# Editing a helical minibinder against an Rrf2 family protein

A phenylalanine on one of the target's helices offers its aromatic ring to an approaching binder, in a site that also holds a proline, a tyrosine and several charged side chains. The target is a putative Rrf2 family DNA binding protein from Desulfovibrionaceae, and the binder is a helical miniprotein of 64 residues.

Target sequence: MRLTRAGEYAIRCVLYLAMHQDRTLIGRKEIAEAMDIPAQFLGKVAQQLAKAGVISIRQGSLGGYELARRPQDITLLAVIEAIDGEIFLNDCIQRPGSCDRQAICSVHNVWDTARRQLRDTLGSTTLAELAALEKCACRGQSCEGPRASNG

Starting binder: NFDAEELEMFDYMLDKIDQNPELRKKADDFFDDLFDDLFAPGVSPGERARKRARYMAKFEAMAQ

Computed backbone of the complex, before any changes:
């Protein structure tokens, strides 16, 4: 499984908003230029994010995008699944019974364990943490995040 | 929500756009047309699948 381009752009959009919380609304063109996303594609991705309750979209000449929840309440998992849907890693997890060997398959359990660990990692990572890491990196400071402390 | 075929189609299109500056110049107009048509209210799943195929063909022609 890999992150789709649409999912990647969703993360970039939400991360930009999280980094600029001092502003109430940010325009699509600004985000598209800053995060290197085709503007019309970003518009559609933003609609999906709004449908999932991750961002709010305001119409009009003074409109724009803003987070619908605090960045500490938005997980990386929520952003990814708003676009890519639930993460399964393998068919035998997504469609129980799709494989004749499921009841005795030792590999099936490894896939399920890996899926849970992946979801746990993504679900414990907040946009607030990522935004802080990004702001730190932009200022040329050491950016050892809460995600990667062991060597 | 995007379906799995659309996500794959977008991955392909965006990868090509990243590799081709001429194509990148046309991308916003192309996606504007695609999104207005494909995601219009009342489009059935069968219509959506046929529209996906047509936009893929238009994209391939534009990319050559």
């Amino acid at each position: 499984m890999r992150l789709t381009r649409a999912g990647e752009y969703a993360i970039r959009c939400v991360l930009y908003l999280a980094m600029h919380q001092d502003r109430t609304l940010i325009g699509r063109k600004e985000i598209a230029e800053a995060m290197d996303i085709p503007a019309q594609f970003l518009g559609k991705v933003a609609q999906q994010l709004a449908k999932a309750g991750v961002i709010s979209i305001r119409q009009g000449s003074l409109g724009g995008y803003e987070l619908a929840r605090r960045p500490q309440d938005i997980t990386l998992l929520a952003v990814i699944e708003a676009i890519d849907g639930e993460i399964f890693l393998n068919d035998c997890i997504q469609r129980p019974g799709s494989c004749d060997r499921q009841a005795i398959c030792s590999v099936h359990n490894v896939w399920d364990t890996a899926r849970r660990q992946l979801r746990d990692t993504l679900g414990s990572t907040t946009l607030a943490e990522l935004a802080a890491l990004e702001k730190c990196a932009c200022r040329g400071q050491s950016c050892e995040g809460p995600r990667a402390s062991n060597g | 929500n995007f379906d799995a075929e659309e996500l794959e189609m977008f991955d392909y299109m965006l990868d090509k756009i990243d590799q081709n500056p001429e194509l990148r110049k046309k991308a916003d107009d192309f996606f504007d047309d695609l999104f207005d048509d494909l995601f219009a209210p009342g489009v059935s799943p069968g219509e959506r699948a046929r529209k996906r195929a047509r936009y893929m063909a238009k994209f391939e022609a534009m990319a050559q």

At the start, that ring, target Phe41, touches Phe10 and Leu14 from the binder's first helix and Phe31 and Phe35 from its second. Binder aspartates form salt bridges with target Arg2 and Arg5, while binder Asp28 hydrogen bonds to the target backbone just before Phe41.

All structures here are models, and every verdict on binding is computed from them, not measured. Each design is compared with its parent, the best design up to that point.

## F2S and D15L

The first design combines F2S with D15L and comes out far behind in the prediction. In the parent, Phe2 in the binder's opening loop rests against target Lys44, Gln48 and Ile83, and Asp15 on its first helix forms a salt bridge with target Arg5.

The edited binder cannot be placed reliably, so its contacts are unknown. Serine offers much less nonpolar surface than phenylalanine, and leucine has no charge to pair with arginine. Either loss could contribute, and both edits are dropped.

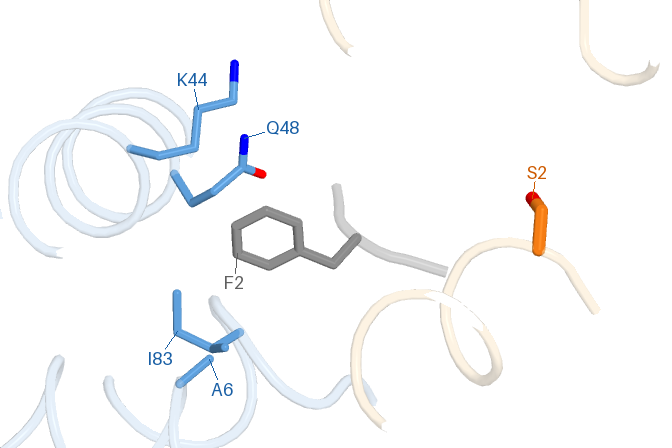
F2S is overlaid on the parent's pose, with the old side chain in gray, the new one in orange and target Ala6, Lys44, Gln48 and Ile83 in blue. These views use one predicted model apiece and draw its polar contacts as dashes; the description keeps to bonds found in a majority of the models.

## L14F

With L14F, the design underperforms in silico by a wide margin. Leu14, on the binder's first helix, sits among target Arg5, Tyr9, Pro38 and Phe41, and its backbone hydrogen bonds to Arg5. Phenylalanine loses that bond and the Tyr9 contact.

Farther away, binder Asp28 loses its bonds to the backbone of target Ala39 and Gln40, and binder Phe2 leaves target Ile83. A rigid ring may be too bulky here, shifting the rest of the interface. Leucine stays.

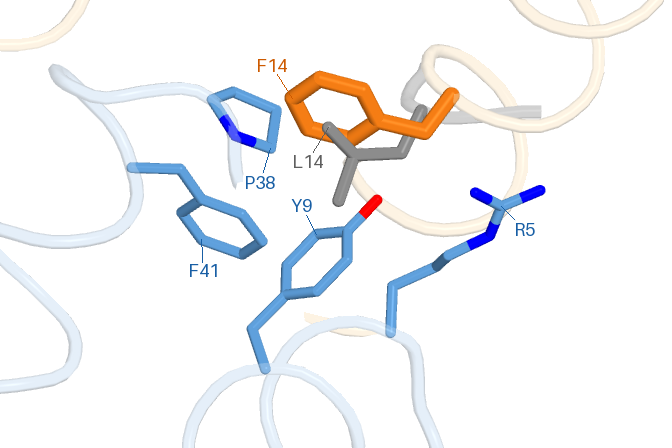
L14F is shown with target Arg5, Tyr9, Pro38 and Phe41.

## N1Q and D11S

Together, N1Q and D11S come out about level with the parent in the prediction. The binder's first residue keeps its backbone hydrogen bond to target Gln48, which needs no particular side chain.

On the first helix, Ser11 gives up the aspartate's salt bridge to target Arg2 and its contact with target Thr4, but still touches target Arg5 and bonds to its backbone. Binder Phe2 also slips off target Ile83. The Arg2 bridge appears dispensable, at least in this pairing. Neither edit is kept.

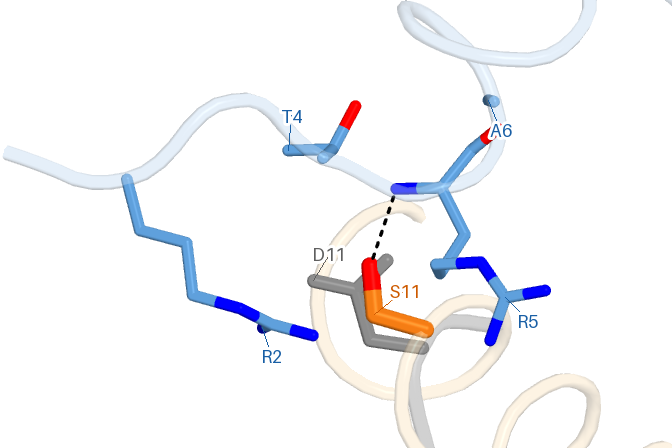
D11S appears beside target Arg2, Thr4, Arg5 and Ala6.

## F35R

F35R puts the design far behind its parent in the prediction. Phe35, on the binder's second helix, lies against target Phe41 and Lys44, and with arginine there the model finds no dependable arrangement of the complex. A phenyl ring suits both an aromatic neighbor and the hydrocarbon stem of a lysine. Arginine probably spoils that nonpolar fit, and it would also bring a positive charge near Lys44. The edit is discarded.

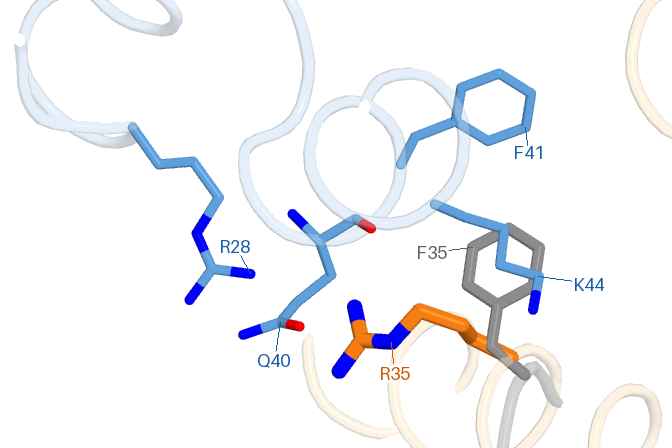
F35R is laid onto the parent's pose, near target Arg28, Gln40, Phe41 and Lys44.

## D32K

The charge reversal D32K outperforms the parent in silico. Position 32, on the binder's second helix, touches target Gln40 with either side chain. Binder Asp28 gains a contact with target Ala39, while binder Phe2 loses target Ile83.

No new salt bridge to the target appears, so the cause is uncertain. The second helix is rich in aspartates, and a lysine among them might ease their repulsion and steady it. D32K is carried forward into the new parent.

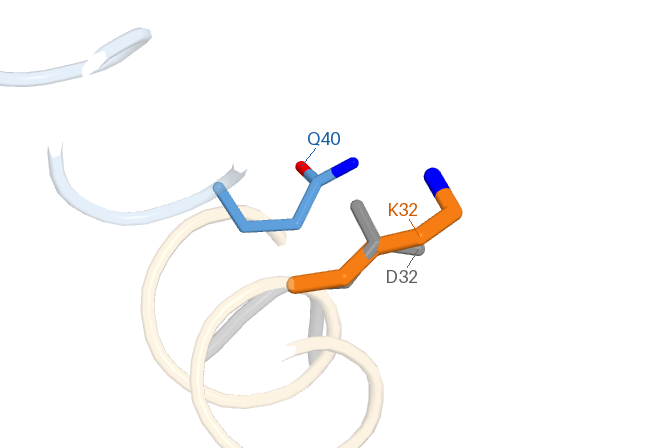
D32K is drawn next to target Gln40.

## E6D and Y55H

Adding E6D and Y55H brings the design out ahead in the prediction. Position 6 lies on the binder's first helix and position 55 on its third, and neither has a lasting contact with the target before or after. Binder Phe2 does regain target Ile83, which hints at an indirect effect, but the contacts do not reveal which edit matters or why. Both join D32K in the parent.

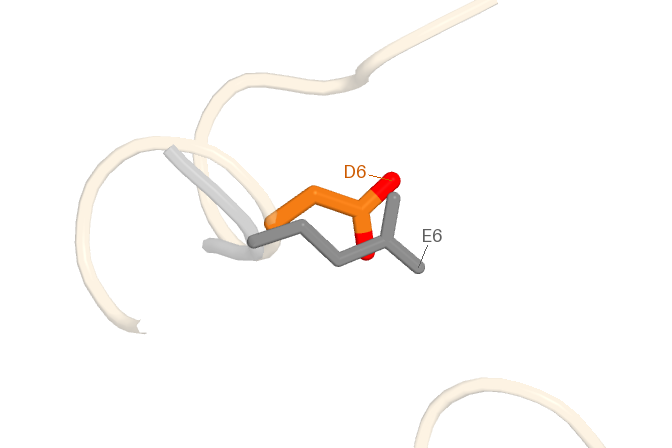
E6D is shown with no target residue close enough to draw.

## L14W

L14W underperforms heavily in silico. The parent's leucine touches target Arg5, Tyr9 and Phe41. Tryptophan reaches target Pro38 but loses Tyr9 and the backbone hydrogen bond to Arg5. Binder Asp11 also stops resting against target Arg5, and binder Asp28 loses its hold on target Ala39.

The pattern echoes L14F and suggests that added hydrophobic bulk here comes at the expense of nearby polar contacts. The parent keeps Leu14.

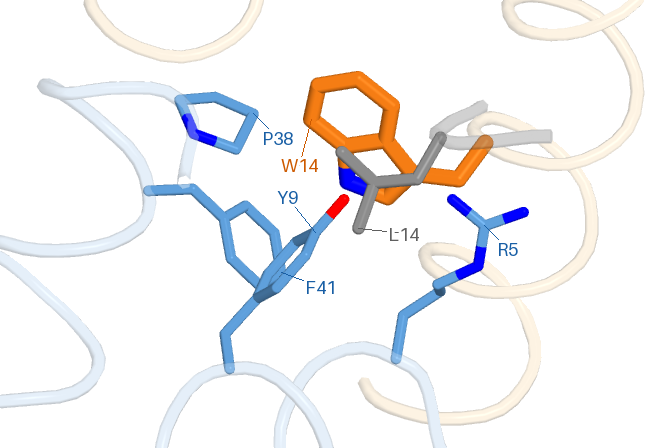
L14W is seen among target Arg5, Tyr9, Pro38 and Phe41.

## F39Y

The F39Y design performs about the same as its parent in silico. At this position, late in the binder's second helix, either ring lies against target Lys44. The added hydroxyl seems to be accommodated without finding a partner on the target, and the edit is not adopted.

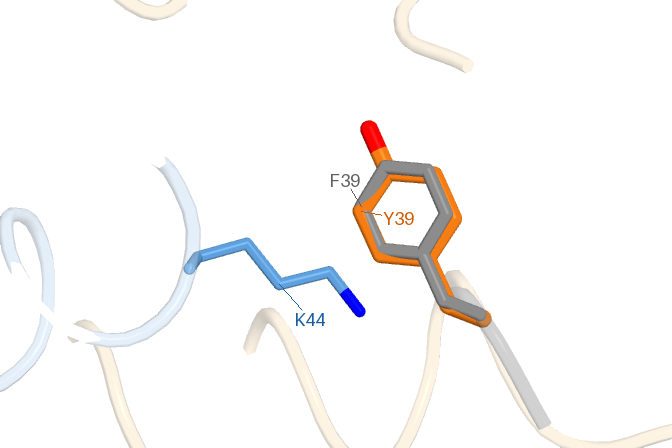
F39Y is pictured with target Lys44.

## P45E

P45E leaves the prediction essentially unchanged. The position is on the binder's third helix, where neither proline nor glutamate keeps up any contact with the target. That may be why a marked change in charge and backbone freedom counts for so little. Pro45 remains.

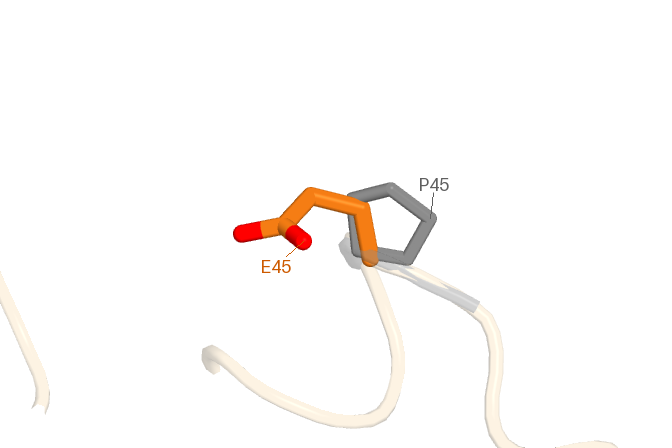
P45E appears without target residues, as none is near enough to draw.

## L14R and D28A

The design carrying L14R and D28A falls far behind in the prediction. In the parent, binder Leu14 contacts target Arg5, Tyr9 and Phe41, and binder Asp28 hydrogen bonds to the backbone of target Ala39 and Gln40.

No trustworthy placement emerges for the edited binder. Arginine would put a positive charge into a largely nonpolar spot beside target Arg5, and alanine has no side-chain group for hydrogen bonding. Their effects cannot be separated here, and neither edit goes forward.

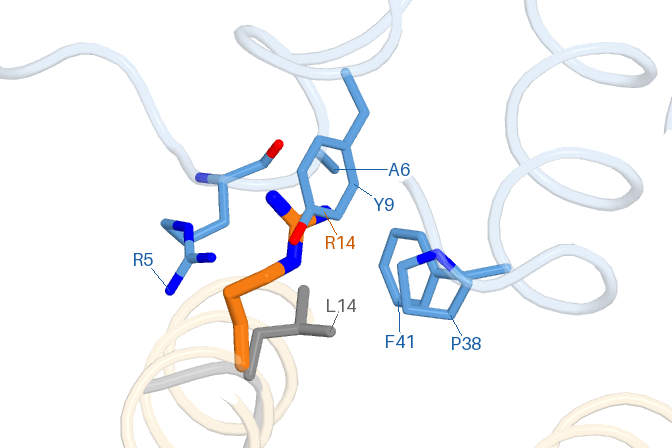
L14R is superimposed on the parent's pose, with target Arg5, Ala6, Tyr9, Pro38 and Phe41.

## I17M

I17M comes out ahead of the parent in the prediction. Neither isoleucine nor methionine at this first-helix position touches the target consistently, but binder Arg24 now rests against target Pro38. Flexible, unbranched methionine may let the binder's helices settle differently, although the contacts do not establish this. The parent now carries I17M along with E6D, D32K and Y55H.

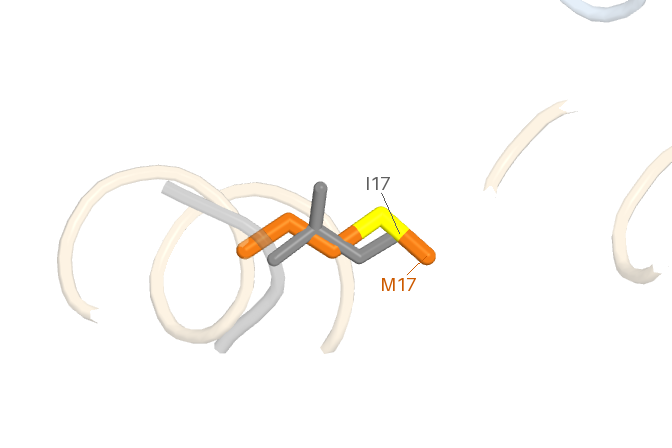
I17M is displayed with no target residue in drawing range.

## D28I

With D28I, the design strongly underperforms its parent in silico. Asp28, on the binder's second helix, touches target Gln40 and bonds to the backbone of target Ala39 and Gln40. Isoleucine only grazes Gln40, and binder Arg24 loses target Pro38.

Backbone NH groups at the start of a helix, as these are, lack partners within it, and a carboxylate suits them well. Isoleucine cannot accept hydrogen bonds with its side chain, which likely explains the result. Asp28 is retained.

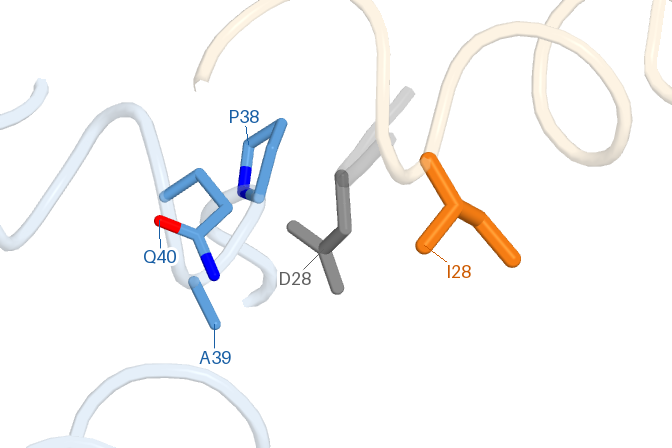
D28I is shown by target Pro38, Ala39 and Gln40.

## F31V

F31V lands far behind in the prediction. Phe31, on the binder's second helix, meets the ring of target Phe41, whereas valine misses it and merely brushes target Gln40. Binder Asp28 also loses its hydrogen bonds to the target backbone and its contact with Gln40. The ring at position 31 may therefore both cover Phe41 and help seat the helix for the neighboring polar contacts. The edit is dropped.

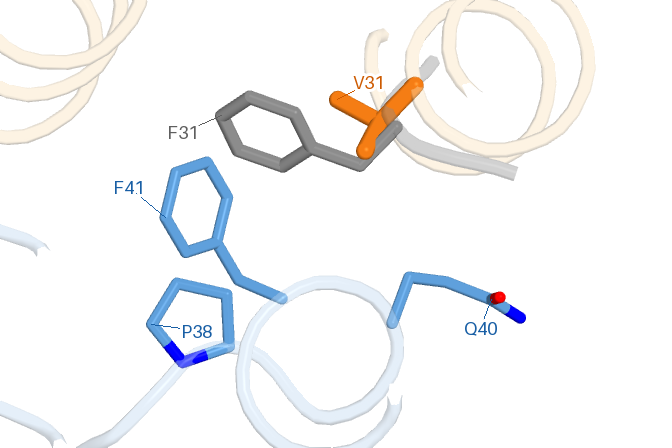
F31V is drawn with target Pro38, Gln40 and Phe41.

## K58R

In silico, K58R roughly ties with the parent. The edit preserves a positive charge on the binder's third helix, and neither side chain engages the target steadily, so there is little reason to expect a change. Lys58 stays.

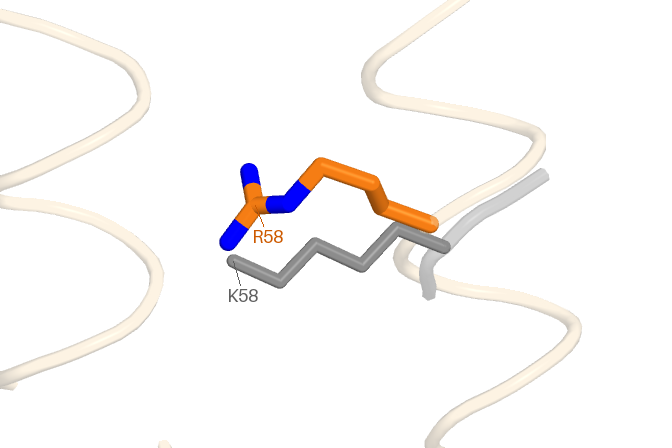
K58R is pictured with no target residue close enough to include.

## F35Y

The F35Y design comes out far behind in the prediction. The parent's Phe35 lies against target Phe41 and Lys44, but the tyrosine version cannot be positioned with any certainty.

A plausible reading, which also fits F35R, is that this spot has no room or partner for a polar group. The same added hydroxyl is tolerated at binder position 39, so how conservative an edit is depends on its surroundings. Phe35 is kept.

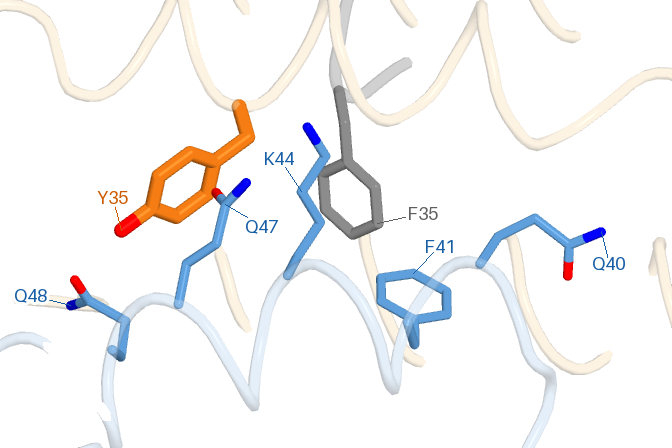
F35Y is overlaid on the parent's pose beside target Gln40, Phe41, Lys44, Gln47 and Gln48.

## L14A and K32D

Combining L14A with K32D yields a design that greatly underperforms in silico. Binder Ala14 still touches target Arg5 but loses Tyr9, Pro38 and Phe41. Binder position 32 keeps its contact with target Gln40, and binder Phe35 gains one there, while binder Asp28 loses its bonds to target Ala39 and Gln40.

Alanine probably leaves the leucine's space underfilled. However, K32D also undoes an earlier gain, so the loss cannot be assigned to L14A alone. The parent is unchanged.

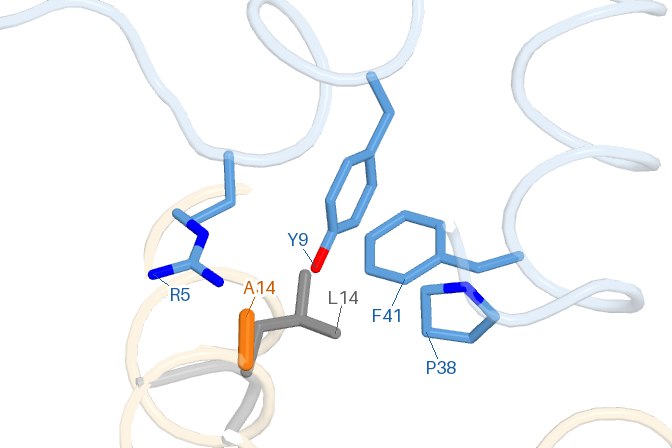
L14A appears with target Arg5, Tyr9, Pro38 and Phe41.

## F31M

F31M leaves the design far behind its parent in the prediction. Methionine still touches target Phe41, and the only contact lost is the salt bridge from binder Asp11 to target Arg2. Since the N1Q and D11S design loses that bridge at no evident cost, the contacts explain this result poorly. Taken with F31V, it suggests that a flat aromatic ring fits here in a way these aliphatic side chains do not. Phe31 remains.

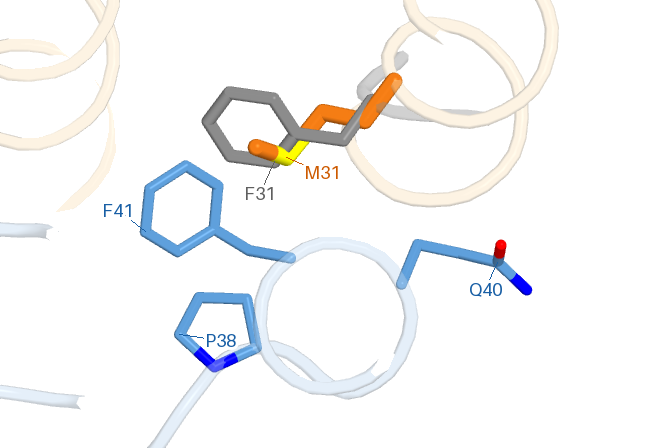
F31M is seen alongside target Pro38, Gln40 and Phe41.

## The final design

The best design overall carries E6D, I17M, D32K and Y55H. It comes out far ahead of the starting binder in the prediction, and its interface is modeled with confidence.

Final binder: NFDAEDLEMFDYMLDKMDQNPELRKKADDFFKDLFDDLFAPGVSPGERARKRARHMAKFEAMAQ

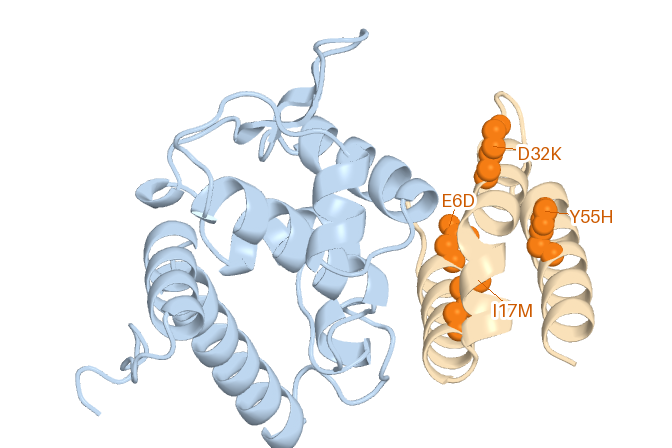
The whole final complex shows the target in pale blue and the binder in pale orange, with the side chains from E6D, I17M, D32K and Y55H as orange spheres.

## What this target wants from a binder

The predictions favor a closely fitted nonpolar cluster around target Phe41, with leucine at binder position 14 and phenylalanines at 31 and 35. Binder Phe10 belongs to the same cluster but is untested. Beside it, they favor aspartate at binder position 28, accepting hydrogen bonds from the backbone of target Ala39 and Gln40.

Around this center, the final model pairs binder Asp15 and Asp18 with target Arg5 and lays binder Phe2 and Phe39 against target Lys44. Tyrosine serves about as well at binder position 39, and position 11 appears to tolerate serine. Lysine is preferred over aspartate at binder position 32. The other predicted gains, I17M and the pair E6D and Y55H, come from positions without lasting target contacts, so such positions are worth exploring.

The predictions disfavor large aromatic rings at binder position 14, valine or methionine at 31, arginine or tyrosine at 35, and a hydrophobic replacement such as isoleucine at 28. They favor a binder that preserves the shape of the cluster around target Phe41 and the backbone hydrogen bonds next to it.